# Fitting a helix to a tyrosine-rich surface

Tyrosine poses a double problem for a binder: its ring favors close packing, while its hydroxyl needs water or a hydrogen-bond partner. This site on a DUF5689 domain-containing protein from Duncaniella presents several tyrosines, flanked by polar and charged loops. A 72-residue minibinder meets them with its first helix.

Target sequence: MTYNNAEETPIEKVADIAAFIAKADKNPVIFSGNVEVIYQTGSYLFVKDNSGRLLIYGKIDQTYEPGDVIPGGFMGSYGTYGGEPQLTNPTGLQPATARNESAPRTIALSEITEANKFEYVAINGVNIASVNNRNITFQQGETTFAGYNQFYTTLPEEYENVTFNVTAIIGCYNGNLQVQPISIEKADSSSISEIGTDDNAPAEYFNLQGIRVENPENGLFIRRQGNKVSKVIIR

Starting binder: MEDLDGMDKADLIFKLHQLRLELDARERQLDALQQNQQGDSAQQQEQIQAAKQAIQDLKARIDRVEQKLQQQ

Here is the predicted structure of the unmutated complex.
Amino acid sequence: MTYNNAEETPIEKVADIAAFIAKADKNPVIFSGNVEVIYQTGSYLFVKDNSGRLLIYGKIDQTYEPGDVIPGGFMGSYGTYGGEPQLTNPTGLQPATARNESAPRTIALSEITEANKFEYVAINGVNIASVNNRNITFQQGETTFAGYNQFYTTLPEEYENVTFNVTAIIGCYNGNLQVQPISIEKADSSSISEIGTDDNAPAEYFNLQGIRVENPENGLFIRRQGNKVSKVIIR
Amino acid sequence: MEDLDGMDKADLIFKLHQLRLELDARERQLDALQQNQQGDSAQQQEQIQAAKQAIQDLKARIDRVEQKLQQQ
Repeated sequence: MTYNNAEETPIEKVADIAAFIAKADKNPVIFSGNVEVIYQTGSYLFVKDNSGRLLIYGKIDQTYEPGDVIPGGFMGSYGTYGGEPQLTNPTGLQPATARNESAPRTIALSEITEANKFEYVAINGVNIASVNNRNITFQQGETTFAGYNQFYTTLPEEYENVTFNVTAIIGCYNGNLQVQPISIEKADSSSISEIGTDDNAPAEYFNLQGIRVENPENGLFIRRQGNKVSKVIIR
Repeated sequence: MEDLDGMDKADLIFKLHQLRLELDARERQLDALQQNQQGDSAQQQEQIQAAKQAIQDLKARIDRVEQKLQQQ
């Protein structure tokens, strides 16, 4: 009578996000606590509980909405990307059992800190100072902040002198926080950014040297009406 | 990736995101190297070229996965 006494690693349990990160087990563990969905896009599933926020990354057959409560009992392994912990190779993710009220939290670029990591935010009234491939520089007043197009969100083709409202995840790569846009929309043009503009005001015309012209003829001119300035061709 | 024909839609989507994550890392590496390229070291130029080559390879692999997904 012969039997093998092979050593097997028991499947560990973790109760919450902080315990998962502290355990840092590259073998699968059972995540026993519930989590609430922050945001899901493709293989990215951002979740939270009372102990923190975490990225779940992998093949996810479920579709979740922000605020969904995922019951505990799923499994996954500890991993890192760009120095940030994540739960990888998730299995046993179940349908949500509840949905809490959820909306992106409004924040200014100047308020972003490590405490906002993986938070779903709304950043309103921003400009885009530059775009280089996936690297974005966002600006809000005197503050600039790095952005990264992590999710391949459609970027605006024209952004000079355009104000946007952005929803995003605050990501982190090699210790550097980044605004990772989910949506970038032009700010509502019904906002009064041209207070005191009188559409009946007389238009003024200037040549390209900035000299006022009373009767512009056959050429390219700068037209000013109130706060509106445009290039016009007169024939 | 070698056997994309054996993958279902969910597997292809996951493979696509894995490749995009690798591409993301290489693009970040290239950005860092180019911000310091005022140094003319041969080692730095080799690293830049290696990153560019890896990016091109990943983009081609991503294109193949995307084409397979469009056939779904």

Every structure and binding effect described here is computed, not measured. Each trial makes several swaps in the template, the best binder so far, and is compared with it.

## The helix along the tyrosines

Trial 1 makes A25S and E27W. The binder's Ala25 rests against target Tyr81, while its Glu27 hydrogen-bonds to target Asn133 and forms a salt bridge with Arg134. Predicted affinity falls, and no reliable pose emerges. Tryptophan may fit poorly beside this polar loop, though the serine could also contribute.

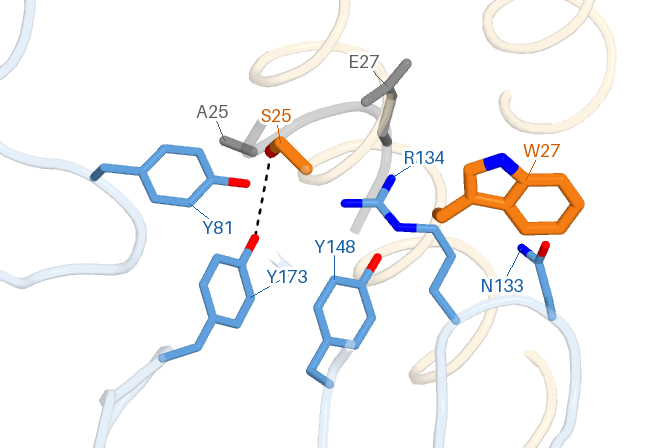
A25S and E27W near target Tyr81, Asn133 and Arg134, with old side chains gray, new ones orange and target residues blue. Here and below, any dashes link polar atoms that lie close in one sampled model; the text follows the consensus of the predictions, so the two can differ.

Trial 2 combines L21Y, D24Y, E27T and R28Y. On the target, Leu21 touches Tyr57 and Tyr81, Asp24 bonds to Tyr81, Tyr148 and Arg134, Glu27 holds the Asn133 loop, and Arg28 lies against Tyr148 and Tyr173. Predicted affinity holds roughly level, so the template stays. The binder sits differently, with none of the new residues in steady contact, so the tie says little about their fit at the original site.

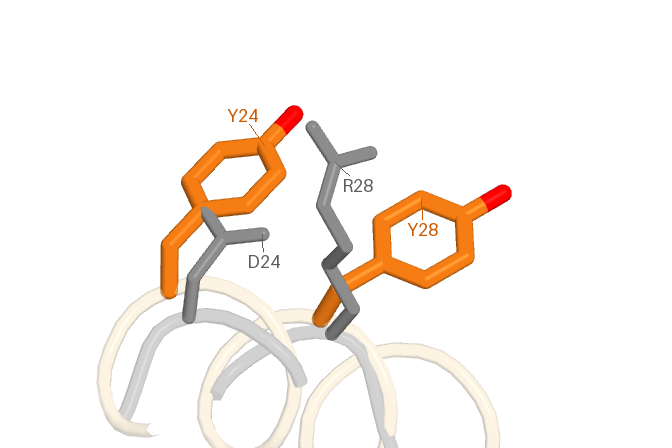
D24Y and R28Y, with the two binders superimposed.

Trial 3 tests M1Q, A10P, L23A and Q49A. The binder's Met1 and Gln49 have no lasting contacts, Ala10 grazes target Lys59 and Asp61, and Leu23 brushes target Arg134 and Tyr152. The set is predicted to be tolerated, without gain, and is not kept. Only Ala23 still skims the target, suggesting that these positions contribute little at this stage.

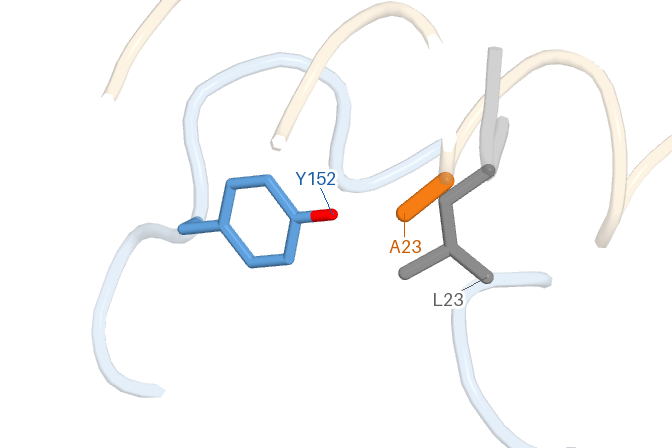
L23A beside target Tyr152.

In trial 4, R20E and E27K reverse two charges. The binder's Arg20 leans on target Tyr152, and Glu27 pairs with target Arg134. Predicted affinity is about unchanged, and the template remains. The pose differs, and neither new residue holds a contact. Repulsion between Lys27 and the target's arginine might encourage the move.

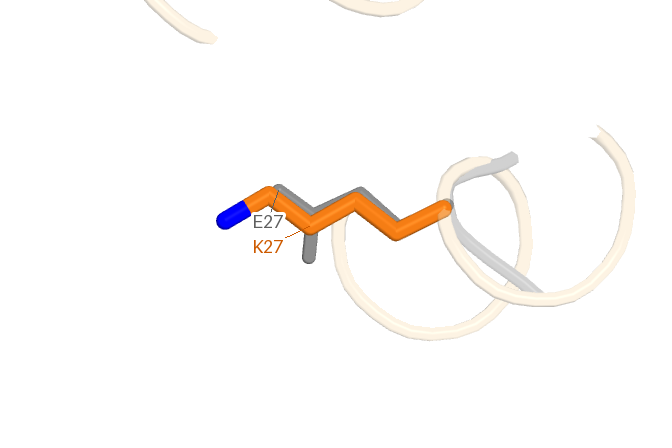
E27K, shown in an overlay of the two binders.

Trial 5 brings together A10L, H17R, E27D and R28Q. Besides lightly engaged Ala10 and loop-bound Glu27, it replaces His17, which touches target Gly42, Ser43 and Tyr57, and Arg28, whose hydrogen bonds reach target Gln150 and Gln178. The combination is predicted to be damaging. With no dependable pose, the loss cannot be traced to one swap.

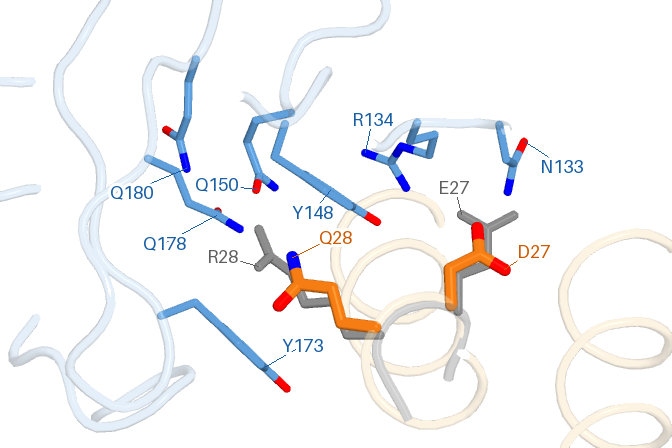
R28Q and E27D near target Asn133, Arg134, Tyr148 and Tyr173.

## Position 21 and its neighbors

Trial 6 pairs L21Y with D31I. The binder's Leu21 lies against target Tyr57 and Tyr81, and Asp31 hydrogen-bonds to target Asn135. Predicted affinity decreases, and the binder's placement is uncertain. A rigid ring may crowd the target's tyrosines, and isoleucine cannot reproduce the aspartate's bond.

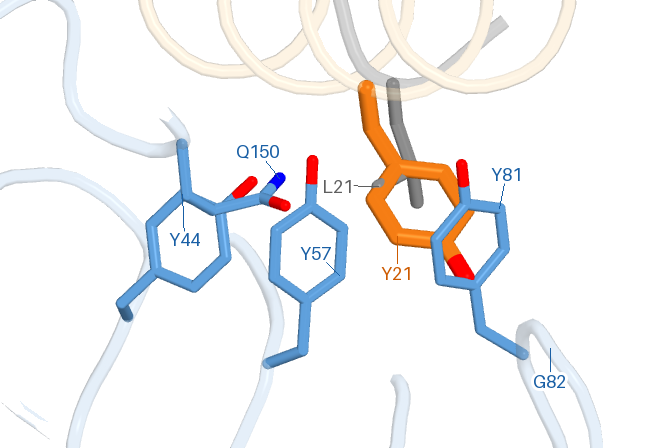
L21Y among target Tyr44, Tyr57 and Tyr81.

Trial 7 makes L21R, R28H and Q49A. Leu21 occupies that same tyrosine cluster, Arg28 spans target Tyr148, Tyr173, Gln150 and Gln178, and Gln49 on the second helix has no steady partner. Predicted affinity rises sharply, and this becomes the template. Arg21 still packs against target Tyr57 and Tyr81 but adds hydrogen bonds to Tyr44 and Gln86, while His28 rests on Tyr173. Farther along, the binder's Asp8 and Ala10 engage target Lys59 and Asp61, respectively. Arginine plausibly suits the cluster because its long stem lies against rings while its tip reaches polar groups, although no variant isolates its effect.

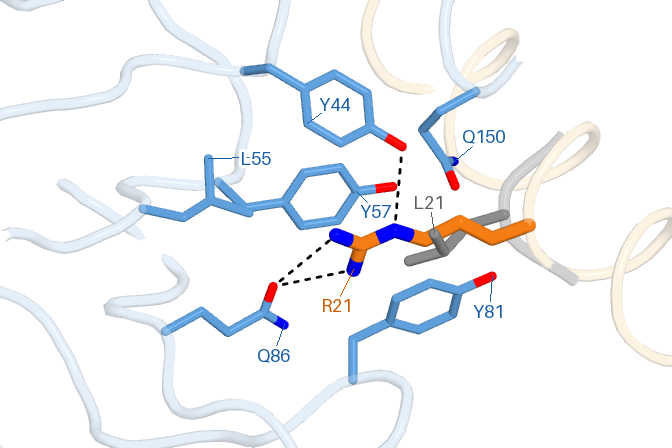
L21R with target Tyr44, Tyr57, Tyr81 and Gln86.

Trial 8 introduces R20V, R21S, D24Y and E27H. Arg20 touches target Tyr152, and Arg21 fills the tyrosine cluster. Asp24 bonds to target Tyr81, Arg134, Tyr148 and Gln150, and Glu27 to Asn133. A large drop in predicted affinity follows, with no trustworthy pose. Serine is probably too short to replace arginine, and tyrosine may overfill the aspartate's space.

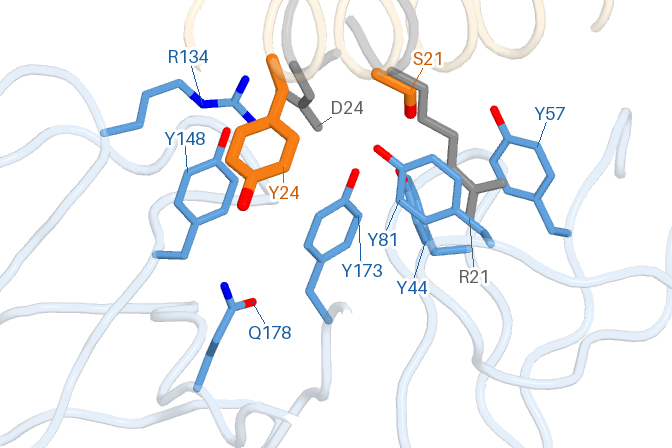
D24Y and R21S near target Tyr57, Tyr81, Arg134 and Tyr148.

Trial 9 consists of I13D, F14H and R21F. The binder's Ile13 contacts target Gly42, Phe14 covers target Tyr57, Gly58 and Lys59, and Arg21 reaches target Tyr44 and Gln86. These swaps are predicted to be severely damaging, and the model settles on no clear arrangement. The likely cost is twofold: nonpolar packing becomes polar at 13 and 14, and phenylalanine cannot supply arginine's hydrogen bonds.

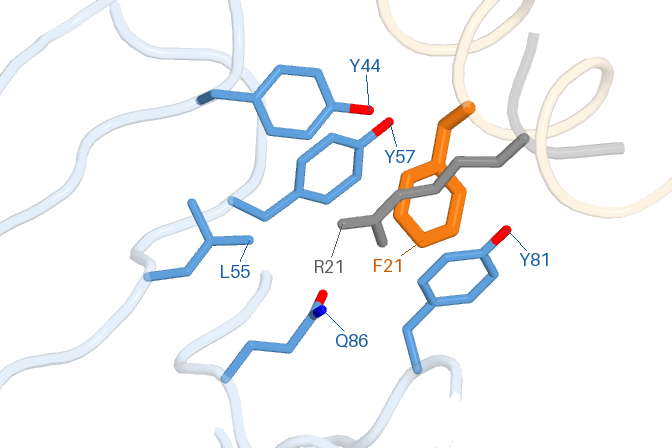
R21F surrounded by target Tyr44, Tyr57, Tyr81 and Gln86.

## From the Lys59 loop to the Arg134 loop

Trial 10 makes A10L and Q18E. In the template, Ala10 sits against target Lys59 and Asp61, and Gln18 shares a backbone hydrogen bond with target Tyr57. Predicted affinity increases, and both swaps are carried forward. Leu10 meets the same loop residues with a larger side chain, and Glu18 adds packing and hydrogen bonding with Tyr57. The binder's Glu27 also gains a bond to target Tyr148, while Asp8 loses its salt bridge but is no longer close to the like-charged Asp61. Fuller coverage of the loop and Tyr57 may explain the gain.

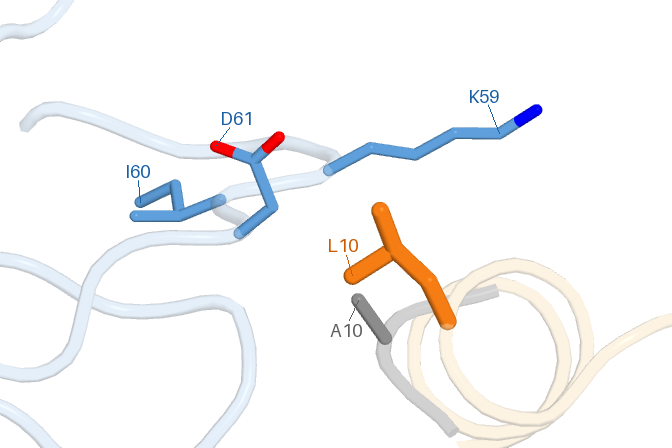
A10L beside target Lys59, Ile60 and Asp61.

Trial 11 tries H17Y, R21M and H28D. His17 nestles against target Gly42, Ser43, Tyr44 and Tyr57, Arg21 bonds to target Tyr44 and Gln86, and His28 contacts target Tyr148, Tyr173 and Gln178. Predicted affinity falls steeply. The binder adopts another pose in which none of the three stays engaged. Methionine lacks arginine's polar tip, and tyrosine may be too large at 17, but their effects cannot be separated from that of Asp28.

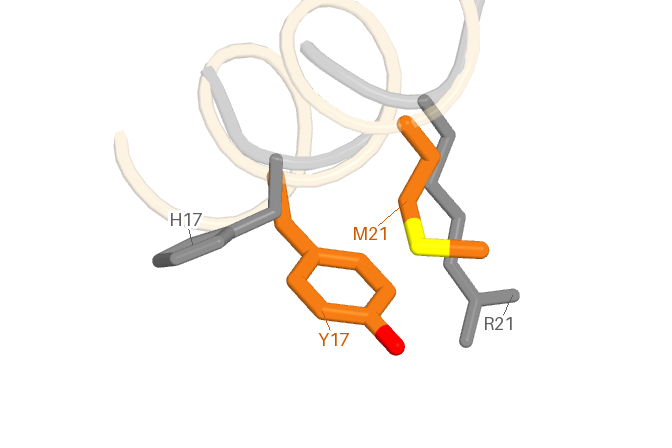
H17Y and R21M, with the binders overlaid.

Trial 12 combines L10P and E27D. Leu10 lies on target Lys59 and Asp61, while Glu27 bonds to target Asn133, Arg134 and Tyr148. The pair is predicted to be damaging. Pro10 retains the loop contacts, and the shorter Asp27 keeps Asn133 and Arg134 but loses Tyr148. Proline may offer less packing surface than leucine, though such similar contacts leave the decline largely unexplained.

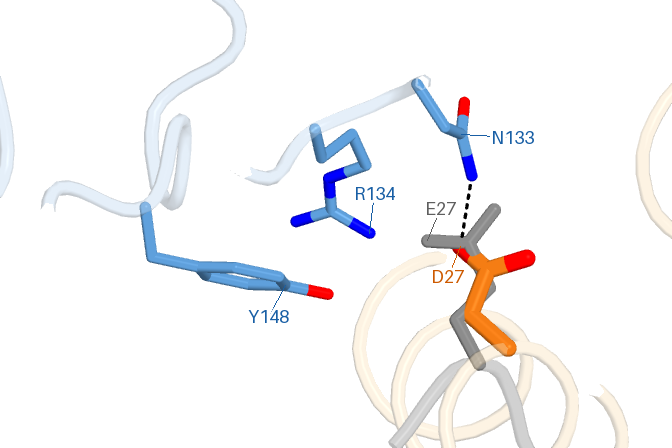
E27D near target Asn133, Arg134 and Tyr148.

## The rims of Tyr57 and Tyr81

Trial 13 makes H17S, D24N, A25D and Q70A. His17 packs against the target around Tyr44 and Tyr57, Asp24 bonds to target Tyr81, Gln150 and Arg134, and Ala25 only brushes target Tyr81 and Tyr173. Gln70 has no steady contact. The set is predicted to be advantageous and becomes the template. Ser17 hydrogen-bonds to target Tyr57, Asn24 to Tyr81 and Tyr148, and Asp25 to Tyr81 and Tyr173. The salt bridges from positions 24 and 27 to target Arg134 disappear, as does Glu27's bond to Tyr148. Together, the short polar side chains seem to satisfy the tyrosines well enough to outweigh those losses.

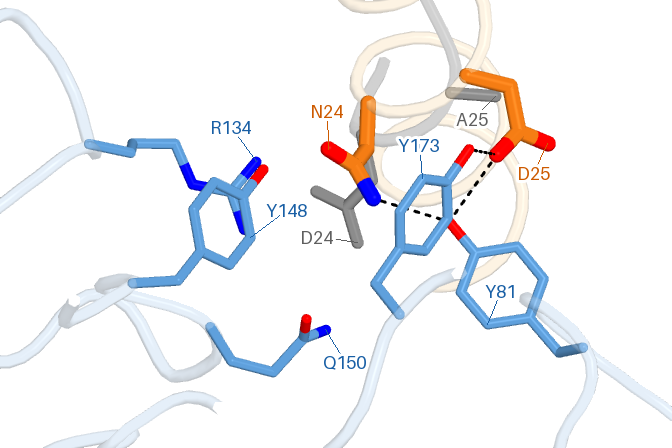
D24N and A25D with target Tyr81, Arg134, Tyr148 and Tyr173.

Trial 14 applies I13N, F14P, S17E and R21Q. Ile13 touches target Gly42, Phe14 covers target residues 57 to 59, Ser17 bonds to target Tyr57, and Arg21 occupies the tyrosine cluster. Predicted affinity decreases. The pose shifts, with Asn13 meeting target Lys59 and Glu17 bonding to Ser43 and Tyr57. Gln21 keeps target Tyr57, Tyr81 and Gln86 but misses Tyr44. Pro14 merely grazes target Asn89, and Leu10 leaves its loop. Lost nonpolar packing, perhaps with proline distorting the helix, probably outweighs the new bonds.

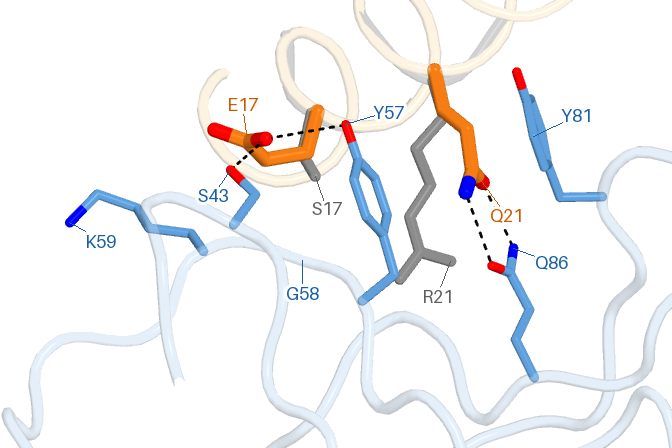
R21Q and S17E near target Ser43, Tyr57, Tyr81 and Gln86.

Trial 15 makes L10V, S17L and R21D. Leu10 spans target Lys59, Ile60 and Asp61, Ser17 engages target Tyr57, and Arg21 reaches target Tyr44 and Gln86. Predicted affinity falls heavily, so the template stands. In a different pose, Val10 and Leu17 lack stable contacts, and Asp21 bonds to target Asn89. Leucine cannot replace the serine's hydrogen bond, and aspartate probably has neither the reach nor the charge for the tyrosine cluster.

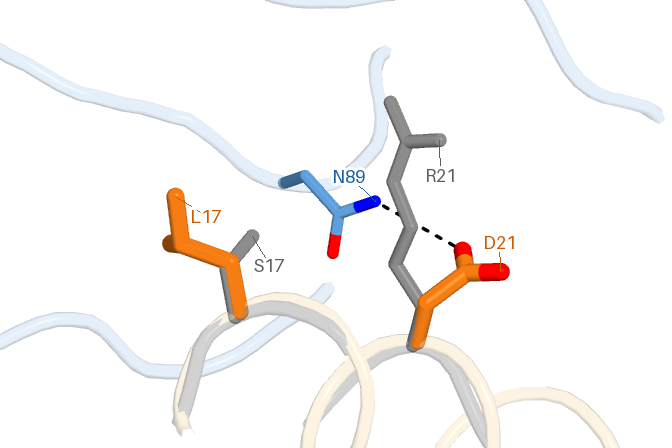
R21D and S17L, with target Asn89 drawn.

## What the surface asks of a binder

The best design comes from trial 13 and carries A10L, H17S, Q18E, L21R, D24N, A25D, R28H, Q49A and Q70A. Its interface is confidently modelled, and its predicted affinity is far above that of the starting binder.

Final binder: MEDLDGMDKLDLIFKLSELRRELNDREHQLDALQQNQQGDSAQQQEQIAAAKQAIQDLKARIDRVEQKLAQQ

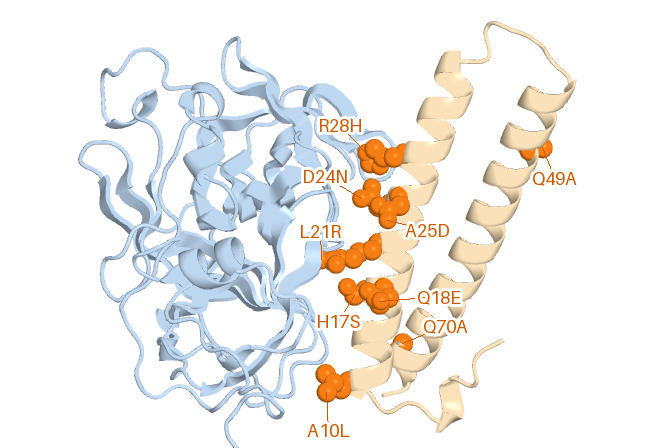
The whole final complex, with the target pale blue, the binder pale orange and side chains that differ from the start as orange spheres.

The predictions favor a helix centered on Arg21, which combines packing against target Tyr57 and Tyr81 with hydrogen bonds to Tyr44 and Gln86. Around it, they favor polar partners for the target's tyrosines: Ser17 and Glu18 for Tyr57, and Asn24 and Asp25 for Tyr81, Tyr148 and Tyr173. Toward one end, nonpolar Leu10, Ile13 and Phe14 cover the target's Gly42 and Lys59 loops, and Asp11 pairs with Lys59. Elsewhere, Arg20 rests on target Tyr152, His28 on Tyr173, and Glu27 bonds to Asn133. Salt bridges to target Arg134 appear dispensable.

The predictions argue against replacing Arg21, putting bulky side chains at 17, or giving up the nonpolar packing at 13 and 14. Because the swaps always come in groups, these preferences are inferences from combinations.